Interviewer: The target is a MerR family DNA-binding transcriptional regulator from the Terrabacteria group: MRVGDAAELLGISIDTLRRWAAAGKVRVRRSPGGQRLVDPTDLRRLQRARSSKKDRPIVAQSARNRFPGVVTRVNKDRVAAVVEVQAGPHRLVSLMTAEAAEELSLRAGVSVVCVVKATNVIVEVPRAR

The starting design is a 63-residue minibinder: SIIRLVYDVNDKSGGEQTYTAEFTLDGDRETLKMNAPPNADPENVAKVRRIFRHGLRIWARLQ

The predicted pose of the binder on its target:
């Protein structure tokens, strides 16, 4: 798809799309006719992200990882709550205020989405034996 | 063993401030080292420290 058409489809300016291409967020190639074409795989990925938010993306915004899941346990005292979530094969644990857990009506069985900033994901390589 | 925590708080300017902590359990001794962002509001520092202490004690009992 041409860069201009891709920008319109995504609901962003051409300059924003060019900045994304320069930052490596989307691949752009030239056709045999010399037109700049957006990589179809990257375009579909960006379309899906746009549709779920219904807003224009912020160019400088950090990426977020999203894990849909179900609350399995809420343990709290007067100050803090520890919320356990099953997200596919993964058990995630979230710490929040007791007030926040109450305001969100969190209890076992509630469907949630866990959100983690990219910068908070730590990658370790396991040692081989 | 050391547990590392990250807790984000929105400041009054609409930005996010990140607090980190290390919790060390050495036998029956518990220590919490917290790092607040530069120019953190002292009231928020105290609130976040309290949340970390209570949350970590809850989590430790569940292990």
């Amino acid at each position: 798809m041409r860069v201009g058409d891709a920008a319109e489809l995504l609901g962003i300016s051409i300059d924003t799309l060019r900045r994304w291409a320069a930052a490596g967020k989307v691949r752009v190639r030239r056709s045999p006719g010399g037109q700049r074409l957006v990589d179809p795989t990257d375009l579909r990925r960006l379309q899906r992200a746009r549709s779920s938010k219904k807003d224009r993306p912020i160019v400088a915004q950090s990426a977020r990882n999203r894990f849909p899941g179900v609350v399995t346990r809420v343990n709290k005292d007067r100050v803090a709550a520890v919320v356990e979530v099953q997200a596919g094969p993964h058990r995630l644990v979230s710490l929040m205020t007791a007030e926040a857990a109450e305001e969100l009506s969190l209890r076992a069985g509630v469907s949630v989405v866990c959100v983690v900033k990219a910068t908070n994901v730590i990658v370790e390589v396991p040692r081989a034996r | 063993s050391i547990i590392r925590l990250v807790y984000d708080v929105n400041d009054k300017s609409g930005g996010e401030q990140t607090y980190t902590a290390e919790f060390t359990l050495d036998g029956d001794r518990e220590t919490l080292k917290m790092n607040a962002p530069p120019n953190a509001d002292p009231e928020n520092v105290a609130k976040v420290r309290r949340i970390f202490r209570h949350g970590l004690r809850i989590w430790a009992r569940l292990q």

Where do they meet?

Designer: Mostly on the target's strands and its loop from Asp77 to Val79. A binder helix lies across this surface, from target Leu95 and Thr97 to Asn75. From the binder's strands, Val6 touches target Asn120, while Asp8 and Glu16 form salt bridges with target Lys117. All structures and binding changes here are computed, and none is confirmed by measurement.

Interviewer: Tell me if changing the binder's isoleucine 3 to tryptophan compromises binding.

Designer: It doesn't; predicted binding strengthens, and this design becomes the current lead. Neither residue makes a lasting target contact from this spot on the first strand. Binder Trp59 gains contact with target Val93, so the benefit may be indirect.

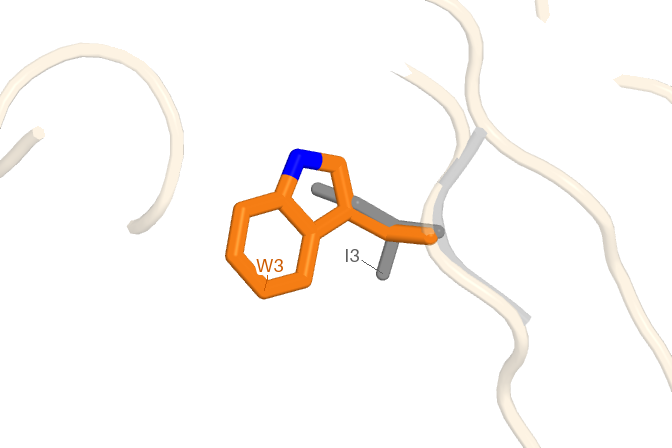
Isoleucine 3 to tryptophan, with the old binder overlaid on the new pose, the old side chain gray and the new orange; target residues, blue in close-ups, are too distant to appear. The close-ups each come from a single predicted structure, whose polar contacts are dashed; the text counts only contacts that most of the models share.

Interviewer: Classify the effect of leucine 62 to methionine on binding as increased, decreased or unchanged.

Designer: Essentially unchanged in the prediction, so the lead keeps leucine. On the helix, leucine rests against target Asn75, while methionine also reaches Arg73 and Val82. Touching more residues brings no clear benefit here.

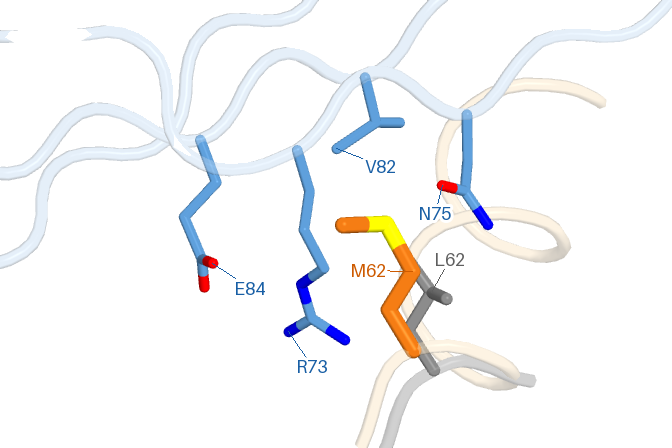
Leucine 62 to methionine, with target Arg73, Asn75, Val82 and Glu84.

Interviewer: Is complex formation favored or disfavored by phenylalanine 52 to valine?

Designer: Disfavored, as modelled. The phenylalanine ring extends from the helix onto target Leu95, which valine scarcely reaches. Binder Ile51 also loses target Leu95, and binder Ile58 loses target Ala80, suggesting that the smaller side chain loosens the surrounding packing.

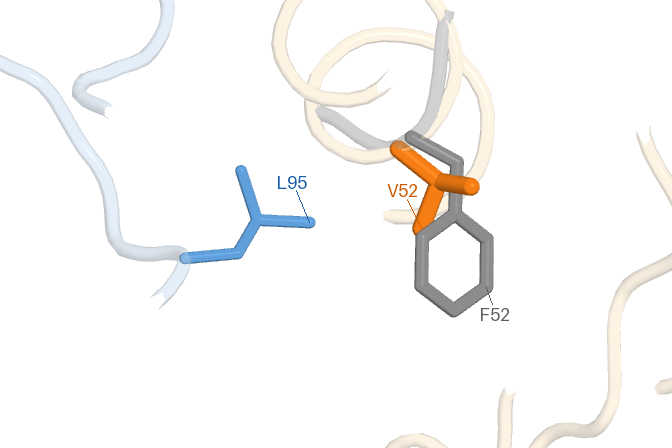
Phenylalanine 52 to valine, with target Leu95.

Interviewer: Imagine a design that differs from the current lead only by tryptophan 59 to lysine. How does its affinity compare?

Designer: Its predicted affinity is lower. This helix tryptophan covers target Val82 and Val93, whereas lysine only brushes Glu84 and Val93. Binder Leu62 gains target Arg73, and binder Arg50 is no longer near the similarly charged target Arg78, but losing hydrophobic cover probably outweighs both.

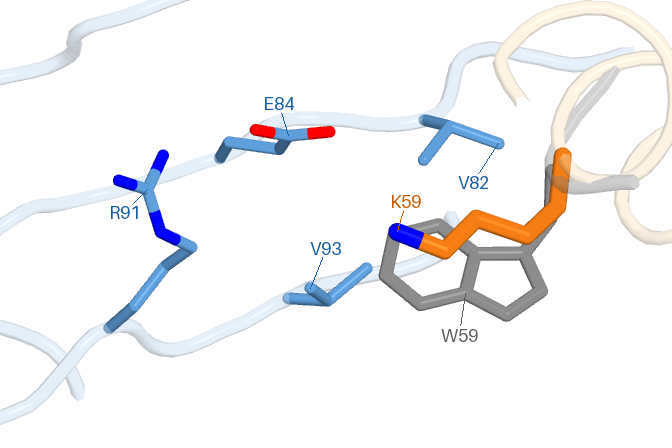
Tryptophan 59 to lysine, with target Val82, Glu84, Arg91 and Val93.

Interviewer: True or false: relative to the current lead, histidine 54 to isoleucine favors binding.

Designer: False; it is predicted to disfavor binding strongly. From the helix, histidine hydrogen-bonds to target Asp77 and lies against Asp77 and Val79. Isoleucine's side chain cannot make that bond, a plausible cause, though this design has no reliable placement on the target to inspect.

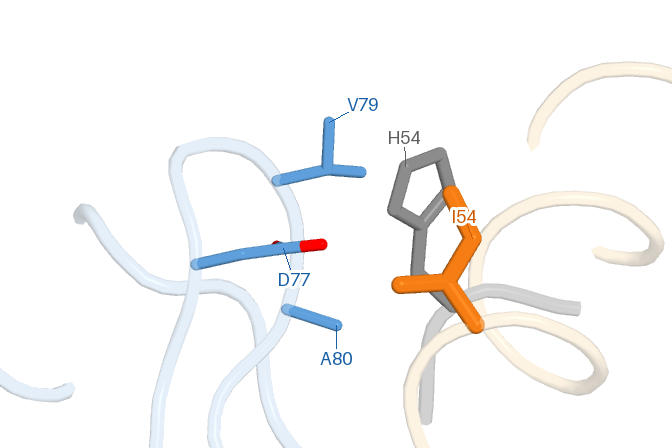
Histidine 54 to isoleucine, with target Asp77, Val79 and Ala80.

Interviewer: If glutamate 16 to arginine and histidine 54 to tyrosine go in together, is the complex more or less stable?

Designer: Much less stable, by prediction, and its arrangement is uncertain. Arginine reverses the strand charge that pairs with target Lys117, while tyrosine puts a larger ring where histidine bonds to target Asp77. Either could hurt, and their effects cannot be separated.

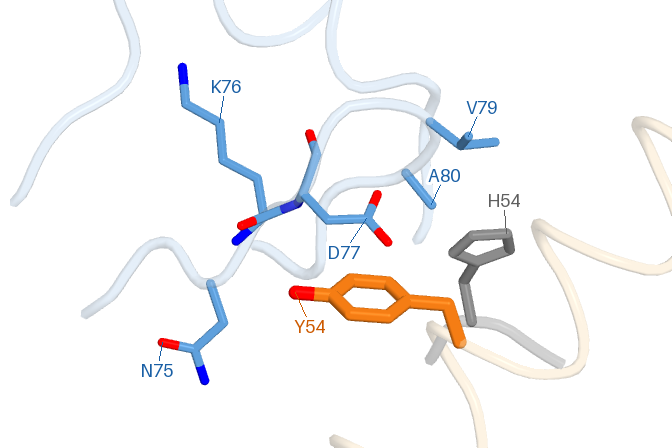
Histidine 54 to tyrosine, with target Asn75, Lys76, Asp77, Val79 and Ala80.

Interviewer: Tell me if glycine 14 to phenylalanine compromises binding.

Designer: Yes, predicted binding is compromised. Neither residue holds a target contact from this position on the third strand, so contacts don't explain it. Glycine may permit a backbone shape that phenylalanine resists.

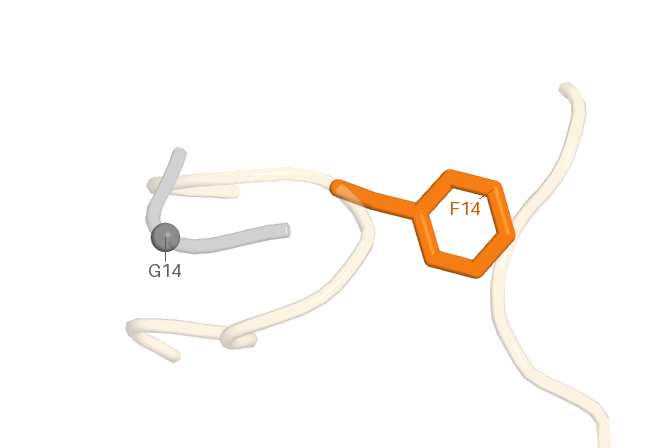
Glycine 14 to phenylalanine, with the old binder overlaid on the new pose and no target residue in range.

Interviewer: How do you classify binding after leucine 5 to proline: increased, decreased or unchanged?

Designer: Greatly increased in the prediction, making this the current lead. In this binder loop, leucine only grazes target Leu95, but proline sits against it. Binder Trp3 also gains contact with target Val93 as binder Trp59 loses it. Proline restricts the backbone, and may hold the loop in a shape that suits this hydrophobic patch.

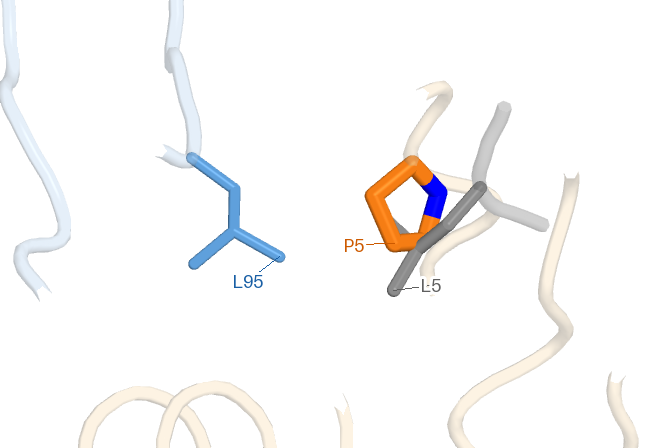
Leucine 5 to proline, with target Leu95.

Interviewer: Is complex formation favored or disfavored by isoleucine 51 to valine together with histidine 54 to glutamate?

Designer: Strongly disfavored, as computed. Valine keeps target Leu95 but loses Thr97, and binder Arg50 comes off target Val79. Glutamate lies along the target loop and hydrogen-bonds to the backbone of Arg78, Val79 and Ala80, yet brings a negative charge beside Asp77. Repulsion and lost packing may both contribute.

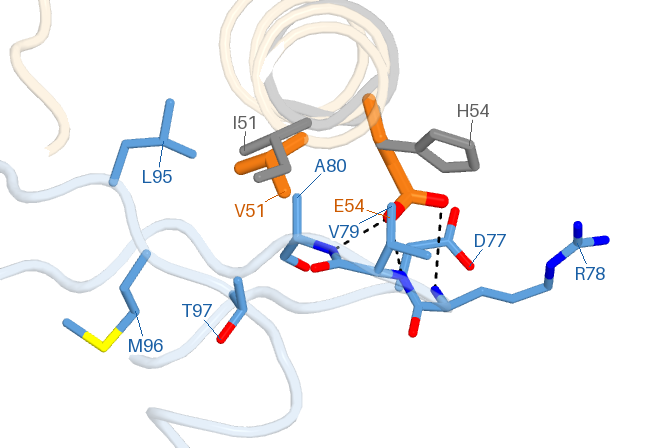
Isoleucine 51 to valine and histidine 54 to glutamate, with target Asp77 through Ala80 and Leu95 through Thr97.

Interviewer: Imagine the current lead with just tyrosine 7 to tryptophan. How does its affinity compare?

Designer: Lower affinity is expected. From the second strand, tyrosine skims target Leu95, Met96 and Thr97, and tryptophan presses against them. Binder Leu62 also gains target Arg73 and Val82. However, binder Ile51 loses target Thr97, so the larger ring may displace a more useful contact.

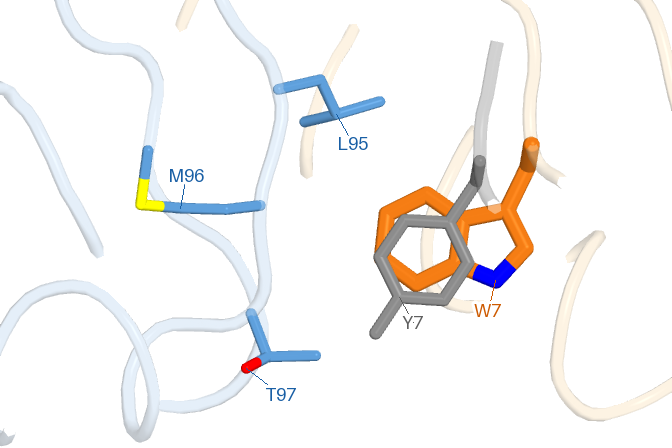
Tyrosine 7 to tryptophan, with target Leu95, Met96 and Thr97.

Interviewer: True or false: glutamine 17 to glutamate favors binding relative to the current lead.

Designer: False; predicted binding is about the same, and glutamine stays. Neither residue engages the target consistently from the third strand, which may be why the added charge is tolerated.

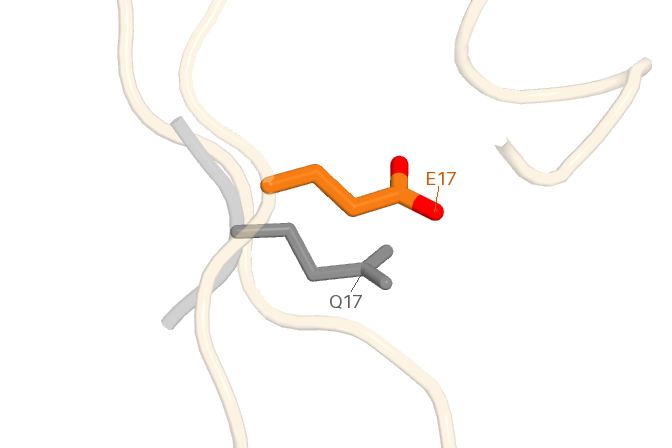
Glutamine 17 to glutamate, with no target residue near enough to draw.

Interviewer: If isoleucine 51 to glutamine goes into the binder, is the complex more or less stable?

Designer: Far less stable in the prediction, with no trustworthy bound structure. Isoleucine fits against target Leu95 and Thr97. Glutamine would probably bury a polar amide there, giving up hydrogen bonds to water without good replacements.

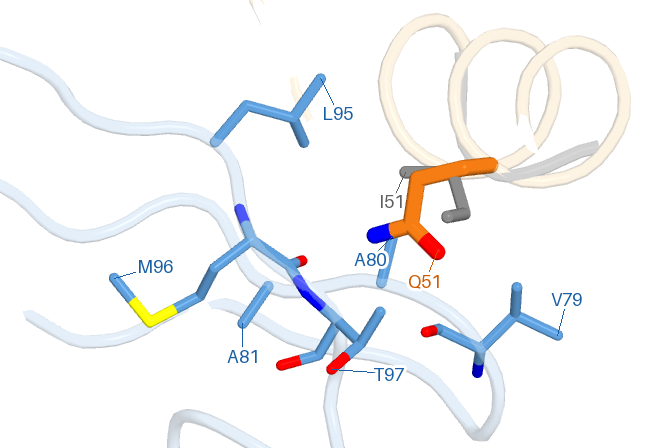
Isoleucine 51 to glutamine, overlaid on the earlier design's pose, with target Val79 through Ala81 and Leu95 through Thr97.

Interviewer: Tell me if phenylalanine 52 to methionine compromises binding.

Designer: No, modelled binding is intact, though no better, so phenylalanine stays. Methionine has only a glancing contact with target Leu95, much like valine earlier, so that contact cannot explain their different outcomes. Methionine's greater bulk may preserve neighboring packing that valine lets slip.

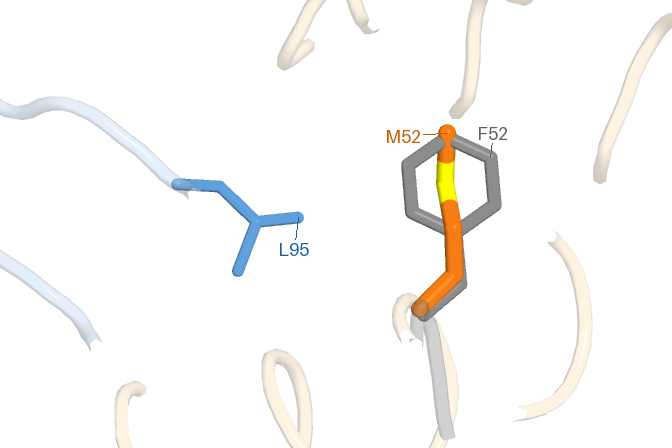
Phenylalanine 52 to methionine, with target Leu95.

Interviewer: Classify the effect of returning tryptophan 3 to isoleucine: is binding increased, decreased or unchanged?

Designer: Decreased, by prediction. In the current lead, which has Pro5, tryptophan spreads over target Val82, Val93 and Leu95, while isoleucine keeps no regular contact. Tryptophan is thus preferred in both backgrounds, and here its broad ring offers a direct explanation.

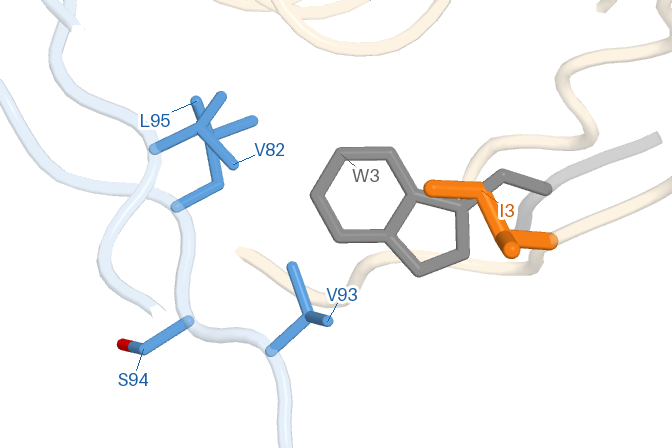
Tryptophan 3 to isoleucine, with target Val82, Val93, Ser94 and Leu95.

Interviewer: Is complex formation favored or disfavored by glycine 15 to arginine plus leucine 62 to methionine?

Designer: Favored in the prediction, and both substitutions enter the current lead. Position 15, on the third strand, has no persistent target contact before or after. Methionine keeps leucine's contact with target Asn75 and adds Arg73, Val82 and Glu84. Still, methionine alone makes little difference in an earlier lead, and arginine never appears alone, so neither can take the credit.

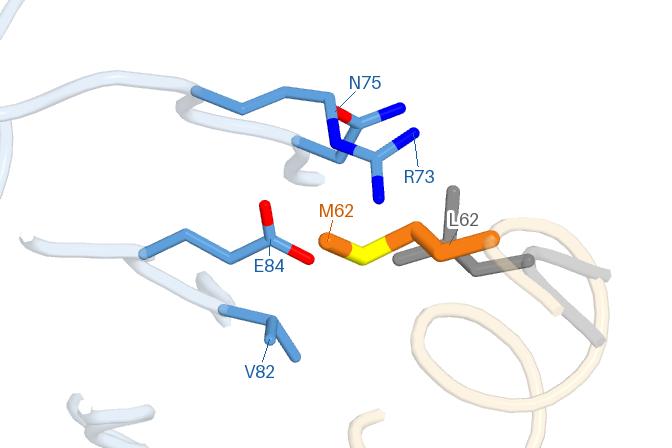
Leucine 62 to methionine, with target Arg73, Asn75, Val82 and Glu84.

Interviewer: Imagine adding only phenylalanine 23 to tyrosine and phenylalanine 52 to methionine to that lead. How does affinity compare?

Designer: Computed affinity is lower, although binder Met62 gains a backbone hydrogen bond with target Arg73. Either ring at strand position 23 only brushes target Leu95, and methionine 52 again loosens contact with it. Methionine's earlier neutrality casts suspicion on the tyrosine hydroxyl, but the combination could be responsible.

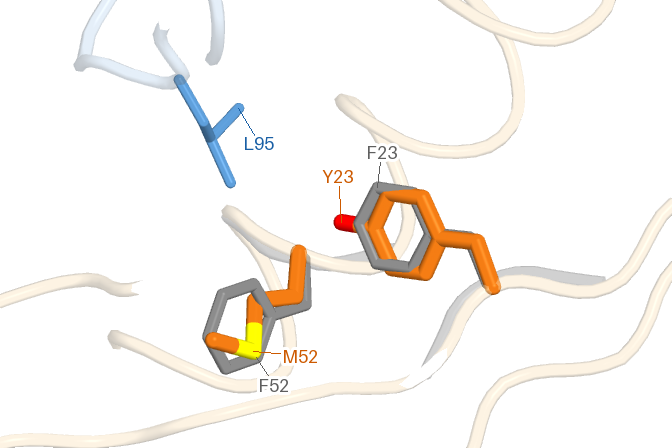
Phenylalanine 23 to tyrosine and phenylalanine 52 to methionine, with target Leu95.

Interviewer: True or false: relative to the current lead, tryptophan 3 to leucine with glycine 55 to glutamate favors binding.

Designer: False; predicted binding is far weaker, and the binder cannot be placed with confidence. Leucine removes the ring covering target Val82, Val93, Ser94 and Leu95. Glycine 55, on the helix, lightly meets target Ala80, Val82 and Leu95, where glutamate would add bulk and charge to a nonpolar surface. Either substitution could be at fault.

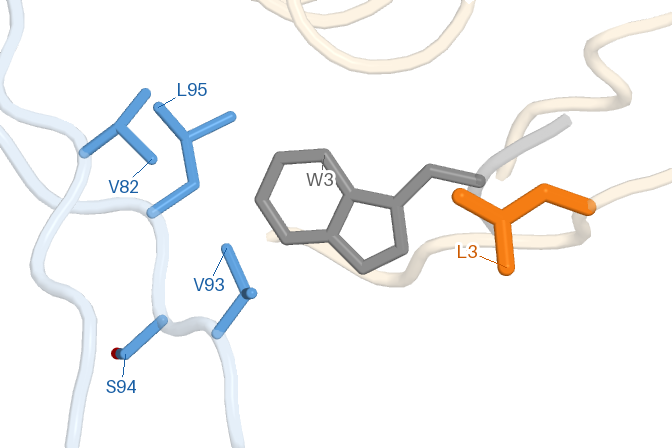
Tryptophan 3 to leucine, with target Val82, Val93, Ser94 and Leu95.

Interviewer: Which design comes out best overall?

Designer: The one combining isoleucine 3 to tryptophan, leucine 5 to proline, glycine 15 to arginine and leucine 62 to methionine. It is predicted to bind far better than the start, with a confidently modelled interface.

Its sequence is: SIWRPVYDVNDKSGREQTYTAEFTLDGDRETLKMNAPPNADPENVAKVRRIFRHGLRIWARMQ

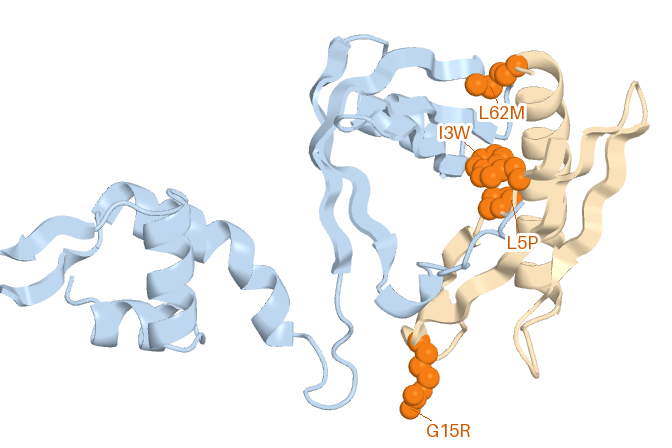
The whole final complex, with the target pale blue, the binder pale orange and side chains that differ from the start as orange spheres.

Interviewer: What does this target want from a binder?

Designer: The predictions favor hydrophobic cover over target Val82, Val93 and Leu95. On the binder, that means a broad tryptophan at 3, proline at 5, isoleucine at 51 reaching to target Thr97, and a bulky nonpolar residue at 52, either phenylalanine or methionine. They also favor histidine at 54, hydrogen-bonded to target Asp77; every design replacing it fares far worse.

Binder Ile58 and Met62 extend the interface around target Asn75 and Val82, with Met62 favored in company with Arg15. The contacts of binder Val6, Asp8 and Glu16 with target Asn120 and Lys117 persist, though their individual worth is untested.

The predictions argue against glutamine at binder position 51, valine at 52, lysine at 59, tryptophan at 7 and phenylalanine at 14. Glutamate at 54 or 55 also looks risky, on evidence from paired substitutions only. Extra contacts are no guarantee of better predicted binding, especially when they disturb existing packing or bring like charges together.